Tuning an antibody against an S24 family peptidase

The starting design is an antibody Fv modelled against an S24 family peptidase from Gammaproteobacteria, possibly just one domain of it. Every structure and binding effect described here is computed, not measured.

Target: MLGTIEDKSPILVDVGITDFVDEGAYVFTWLQHLFVKRVQIHDAEHYLLVSDNKSFEPQKARMEDVHFQAKVLGAWNFRKL

Starting design: VH: EVQLVESGGGLVQPGGSLRLSCAASGFTFSDYYMSWVRQAPGKGLEWVSVIYDDGSTYYADSVKGRFTISRHNSKNTLYLQMNSLRAEDTAVYYCARTTKYFAVWGQGTTVTVSS VL: DIVMTQSPSFLSASVGDRVTITCRASQGIYRSRFAWYQQKPGKAPKLLIYAASRLQSGVPSRFSGSGSGTEFTLTISSLQPEDFATYYCQQSQHKTSTTFGQGTKLEIK

Predicted starting complex, target first:
Amino acid sequence: MLGTIEDKSPILVDVGITDFVDEGAYVFTWLQHLFVKRVQIHDAEHYLLVSDNKSFEPQKARMEDVHFQAKVLGAWNFRKL
Amino acid sequence: EVQLVESGGGLVQPGGSLRLSCAASGFTFSDYYMSWVRQAPGKGLEWVSVIYDDGSTYYADSVKGRFTISRHNSKNTLYLQMNSLRAEDTAVYYCARTTKYFAVWGQGTTVTVSS
Amino acid sequence: DIVMTQSPSFLSASVGDRVTITCRASQGIYRSRFAWYQQKPGKAPKLLIYAASRLQSGVPSRFSGSGSGTEFTLTISSLQPEDFATYYCQQSQHKTSTTFGQGTKLEIK
């Protein structure tokens, strides 16, 4: 299932994936804010939320606090059209 | 020091009722999903019920309509109200802290349904 | 509902043996929704492996999990006396229900 192109930077998402399937980038809410980040399983009760920005700190989040909206399939690059 | 302690098990006649309690400590209880899992003597594990942090509840078909899971967050306590008990409900009942998995378990409380 | 079938139901093996337990699901399970548990007599179950292949804290490295879709395996690479237990697989594909396999009892000769 292909997703919806989102606002600032076009991304291709699968809105049919609303659960963690495997490590990858996701659209999700956490602490009442919307994020697009890479998500890993940290342990049996936590995800690790990882920014592509290397100046970042990875954030540990409880699994029940993360609500997945879609999985990112790729980014749409204007120049490649 | 995360702990879950079940209580309220005992001997009850078929058709009777019993309420189990699970006292939680060492974590922020209201932040977690909670489940009941049971094990009949000599048998495997059977999931019974879950209560989510938003208050929604789900039940195994074998207990639906007879059992009610609930929680009292300010008392750090999970409950299972069991009505219309049957012999096949005889089991050790565990409470468990729940995500996609059951990472923290109590030691269980025994329910025996017998005439 | 998703039926989880373990094989074998009973297994007898010697210390040092490699042991493999298989869990088959009646429909596909995300790896992230699959786990293994160990239960010793008279004790509560203990999470052993989560997300199909991730070891829970404190679990010895001789345990490993693999598989995807409808077939998952638990392997003990060199059996130890303390591994005498019953092992259960578990799926949580949907938030509305969870099921366990029927269990595999491992006896050590």

Antibody residues are marked HC (heavy chain) or LC (light chain) and numbered sequentially along each chain. The light chain meets the target's D19–V21 loop and I41–D43 strand. CDR-H3 covers the target's A44–E45 loop, while CDR-H1 reaches its R62 and helical E64.

1. Q: What does HC R97N/V104G do in CDR-H3?

A: The variant comes out behind in the prediction and is dropped. HC R97 forms a salt bridge with target E45, which HC V104 only grazes. Neutral asparagine cannot replace that charge, a plausible cost, but the variant has no reliable pose to inspect.

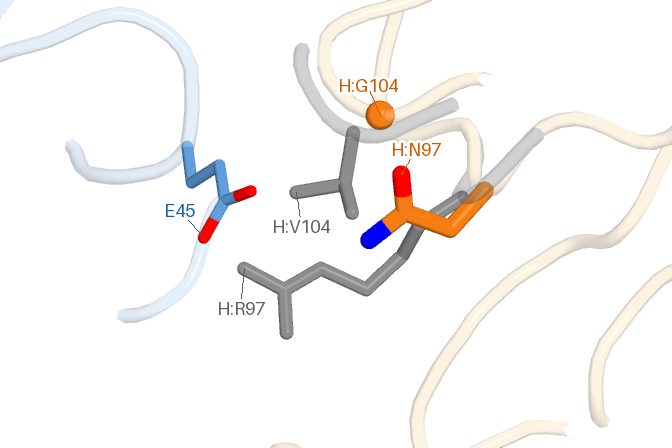
HC R97N/V104G near target E45, with old side chains gray, new ones orange and target residues blue. In every panel, a dashed line is a polar contact in that particular model; the text goes by what most predictions agree on, which may be fewer bonds.

2. Q: What about HC R97K with the framework mutation LC Y50R?

A: This pair is strongly disfavored by the calculation. Lysine keeps the charge facing target E45, while arginine replaces a ring resting on target I41, D43 and A44. Either change could upset the fit, and the pose is too uncertain to say more.

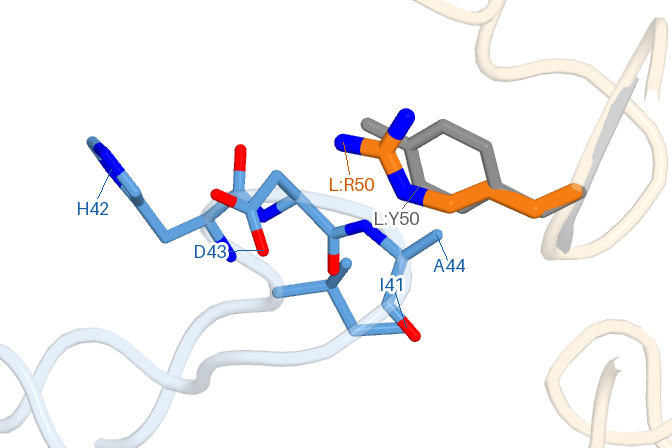
LC Y50R, laid onto the earlier design's pose, with target I41, H42, D43 and A44.

3. Q: How does LC Y30N/T96G, in CDR-L1 and CDR-L3, fare?

A: It is predicted to bind more tightly and becomes the best design so far. LC Y30 simply leans on target V21. Asparagine keeps that contact and hydrogen-bonds to target D19 and the F20 backbone, although HC K100 loses its salt bridge to D19. LC position 96 makes no lasting contact either way. The amide seems well suited to this loop, but neither mutation is tested alone.

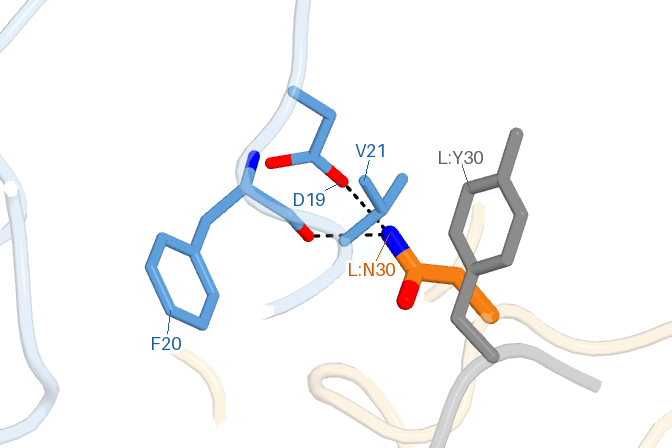
LC Y30N beside target D19, F20 and V21.

4. Q: What happens with HC Y101M, in CDR-H3, plus LC N30G?

A: The combination is inferior by the score and is set aside. It removes both a ring lying against target A44 and M63 and the amide bonded to the target's D19–F20 loop. Either loss could matter, and no dependable pose emerges.

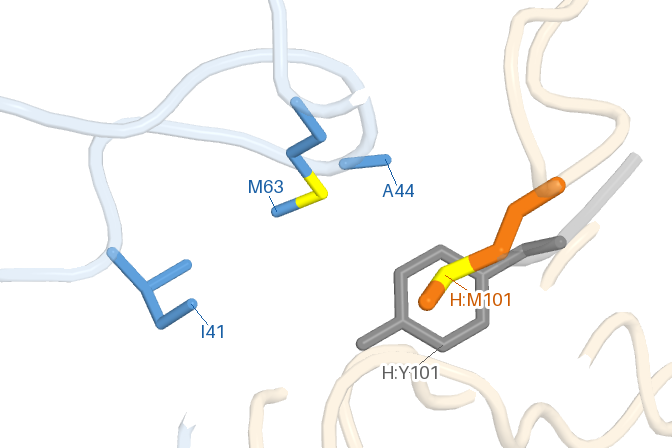
HC Y101M with target I41, A44 and M63.

5. Q: What is the effect of HC Y33E in CDR-H1?

A: The prediction is about level, so tyrosine stays. Glutamate rests against target E64 as the ring does, but brings a like charge close, and HC Y32 loses contact with target R62. The contacts do not explain why this costs so little.

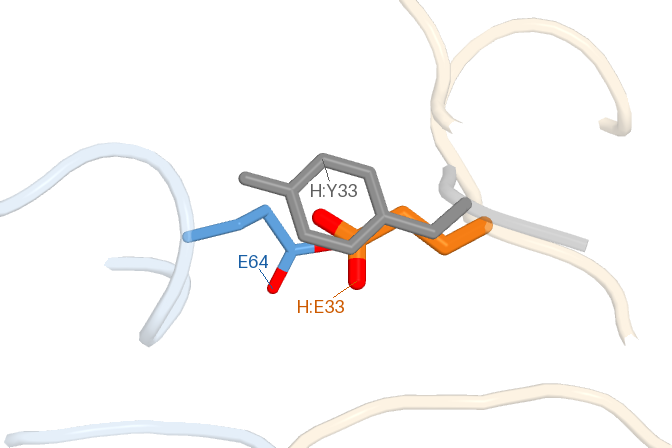
HC Y33E next to target E64.

6. Q: How does HC A103T play out in CDR-H3?

A: It is predicted to stabilize the complex and is kept. Alanine only touches target E45. Threonine hydrogen-bonds to it and also reaches target A44. Giving the carboxylate a hydroxyl partner probably explains the gain, which comes despite HC Y32 slipping off target R62.

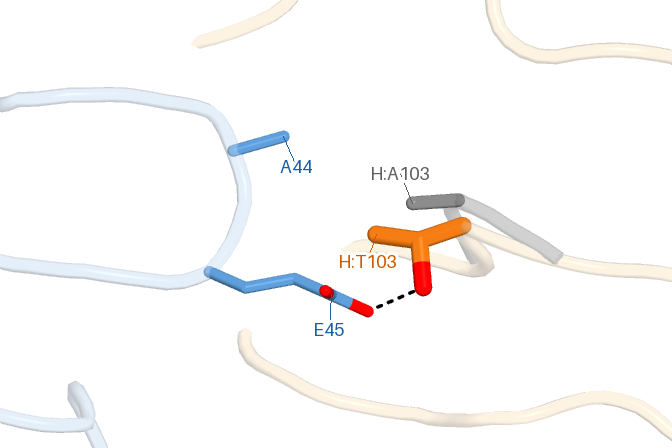
HC A103T with target A44 and E45.

7. Q: What comes of HC D31E in CDR-H1 with LC A51L in CDR-L2?

A: The variant is predicted to bind more weakly and is dropped. HC E31 keeps aspartate's packing and backbone hydrogen bond with target R62. LC L51 presses on target I41, which alanine scarcely reaches. Around them, HC T103 leaves target A44 and LC Y50 leaves I41. The hydrogen bond to the A44 backbone passes from HC T99 to HC Y101, and LC R54 gains a salt bridge with target E23. The added bulk may be displacing useful neighbors.

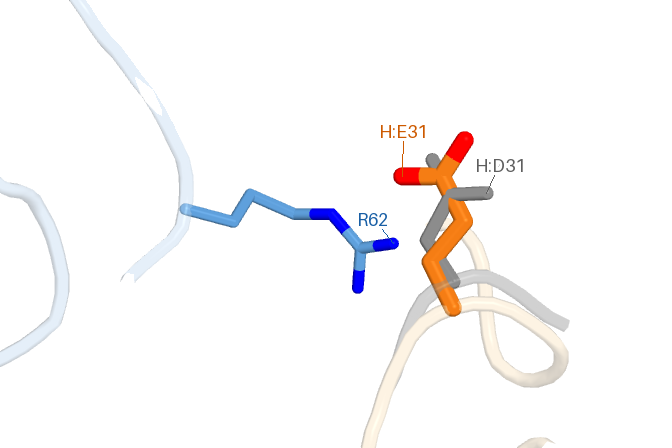
HC D31E beside target R62.

8. Q: What does LC R54Y do in CDR-L2?

A: The calculation shows little difference, and arginine stays. Tyrosine keeps the packing on target I41 but gives up arginine's hydrogen bonds to the target's I41 and H42 backbone. Those bonds apparently contribute little on balance.

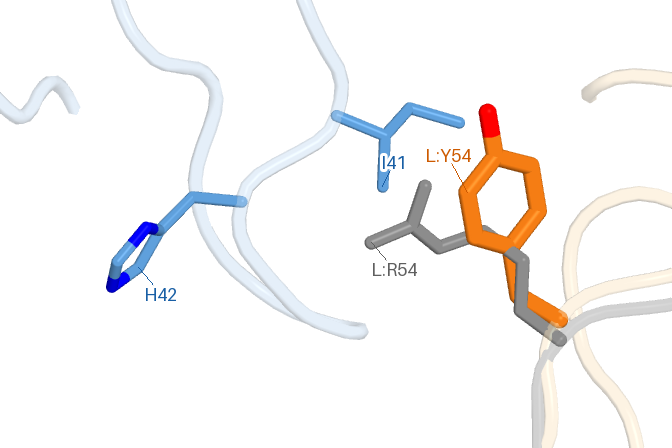
LC R54Y with target I41 and H42.

9. Q: How does HC Y101I fare?

A: It is predicted to destabilize the complex, so tyrosine remains. The ring spans target A44 and M63, whereas the shorter, branched isoleucine only brushes A44. HC T99 also loses its hydrogen bond to A44, HC T103 its contact there, and HC K100 its contact with M63. The ring seems to help seat the whole loop.

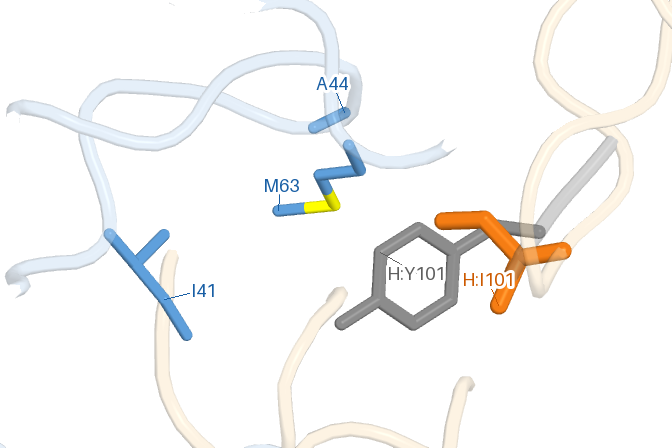
HC Y101I with target I41, A44 and M63.

10. Q: What about HC Y58H in CDR-H2?

A: The result is essentially a tie, and the mutation is not kept. Neither ring has sustained contact with the target, which fits the lack of effect.

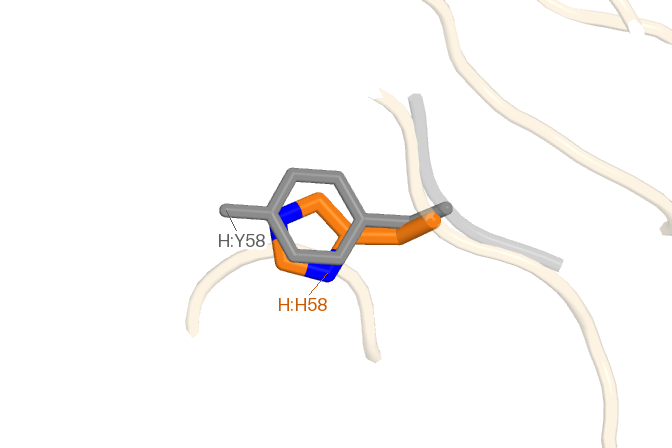
HC Y58H, with no target residue close enough to draw.

11. Q: What happens when HC R97K is paired with LC Y50W?

A: The variant comes out far behind the best design so far in the prediction. Lysine still bridges to target E45, and tryptophan still covers target I41, D43 and A44. LC R54 loses its packing on I41 and its bond to the target's H42 backbone, while HC K100 regains its bridge to target D19. These shifts hardly explain so large a drop. As in variant 2, HC R97K accompanies a change at LC Y50, so their effects cannot be separated.

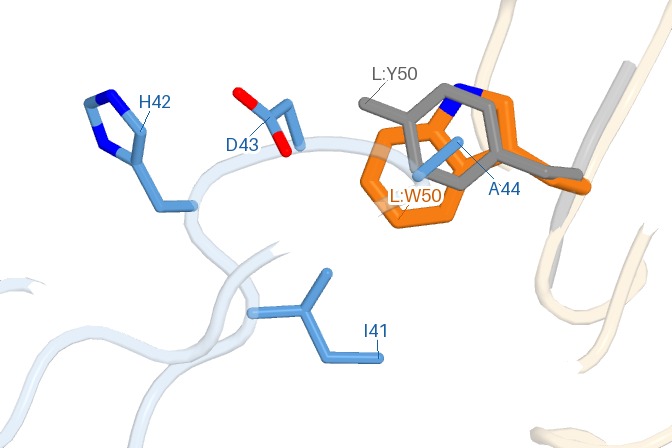
LC Y50W with target I41, H42, D43 and A44.

12. Q: Where does HC D31I/R54N land, with R54N on the LC?

A: It finishes roughly even by the score and is not adopted. HC I31 preserves the packing and backbone hydrogen bond with target R62, neither of which requires an acid. LC N54 loses arginine's bonds to the target backbone and only skims target I41. Both positions appear fairly tolerant.

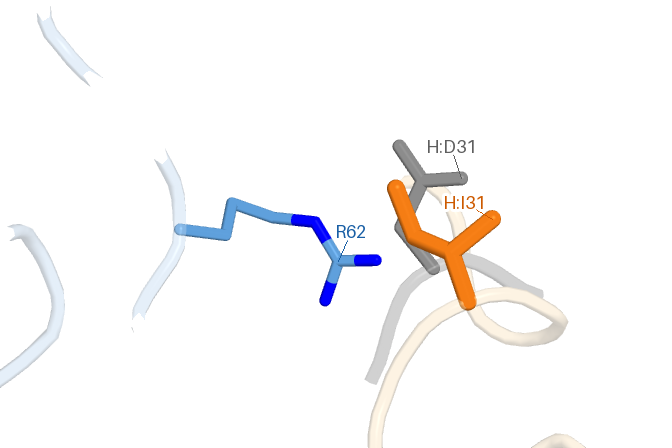
HC D31I beside target R62.

13. Q: What does LC R33A do in CDR-L1?

A: It is disfavored by the calculation, and arginine stays. Alanine cannot form the salt bridge with target D19, and LC N30 loses its bond to the target's F20 backbone. HC K100 picks up D19 but gives up a hydrogen bond to target Y47, apparently a poor substitute for having arginine there.

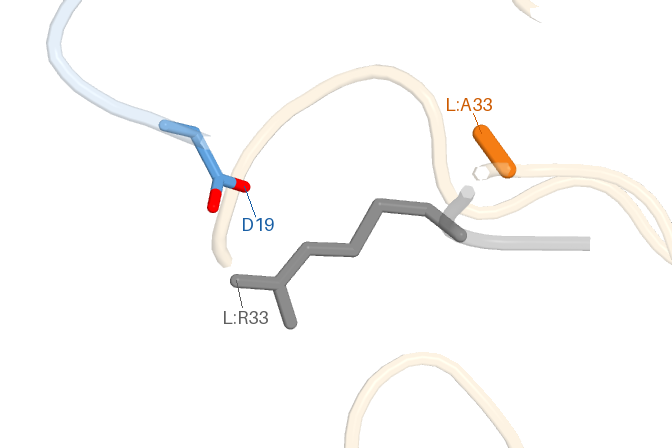
LC R33A near target D19.

14. Q: How does HC T99S, in CDR-H3, turn out?

A: It is superior by the score and is carried forward. Serine lacks threonine's methyl but keeps the hydrogen bond to the target's A44 backbone and the contact with target E45. Elsewhere, HC T103 leaves A44, LC Y50 leaves target I41, and LC R54 loses its bond to the target's H42 backbone. The contacts do not explain the gain, though a smaller side chain might fit more easily.

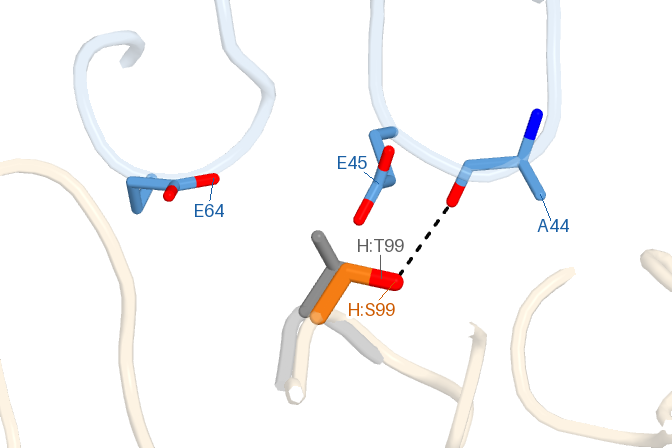
HC T99S with target A44, E45 and E64.

15. Q: What is the effect of HC Y32R/D53S, in CDR-H1 and CDR-H2?

A: The pair is predicted to bind more tightly and is kept. HC Y32 has only glancing contact with the target. Arginine forms salt bridges with target E45 and E64, while lying against the like-charged target R62. HC S53 makes no lasting contact but removes a negative charge near target D65. HC Y33 gains a hydrogen bond to the E64 backbone, HC Y101 packs against target M63 and HC T103 returns to target A44, while HC D31 loses its backbone bond to R62. Better charge matching is the likely reason, though neither mutation can claim it alone.

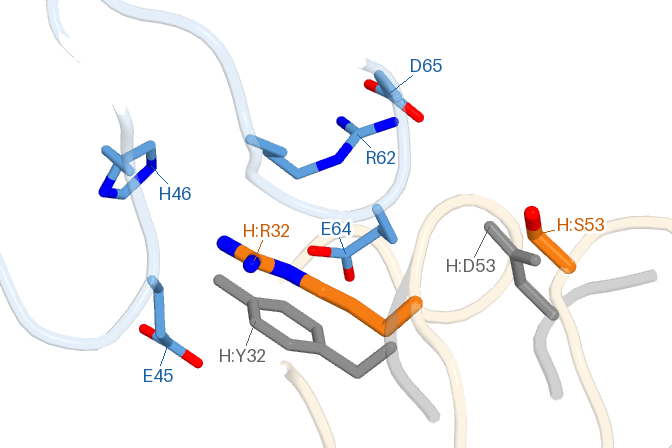
HC Y32R/D53S with target E45, H46, R62, E64 and D65.

The best design overall carries HC Y32R/D53S/T99S/A103T and LC Y30N/T96G. It comes out far ahead of the start in the prediction, with moderate confidence in its modelled interface.

Final design: VH: EVQLVESGGGLVQPGGSLRLSCAASGFTFSDRYMSWVRQAPGKGLEWVSVIYSDGSTYYADSVKGRFTISRHNSKNTLYLQMNSLRAEDTAVYYCARTSKYFTVWGQGTTVTVSS VL: DIVMTQSPSFLSASVGDRVTITCRASQGINRSRFAWYQQKPGKAPKLLIYAASRLQSGVPSRFSGSGSGTEFTLTISSLQPEDFATYYCQQSQHKGSTTFGQGTKLEIK

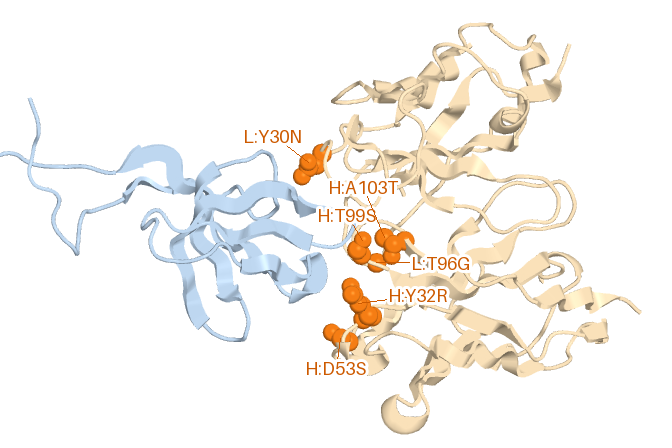
The whole final complex, target pale blue and binder pale orange, with side chains that differ from the start as orange spheres.

What does this target want? The predictions favor positive charges and hydrogen-bond donors facing its acidic residues. Target E45 is central, met by arginines at HC 32 and 97 and threonine at HC 103, with HC R32 also reaching target E64. Target D19 is served by arginine at LC 33 and an amide at LC 30. Around target A44, the favored arrangement is a small hydroxyl side chain at HC 99 with tyrosines at HC 101 and LC 50. HC 58 and LC 54 tolerate the replacements tried.

The predictions argue against stripping the charge from LC R33 or replacing the HC Y101 ring with isoleucine. On evidence from paired mutations only, they also discourage altering HC R97 or LC Y50, enlarging LC A51, and keeping an acid at HC 53 beside target D65.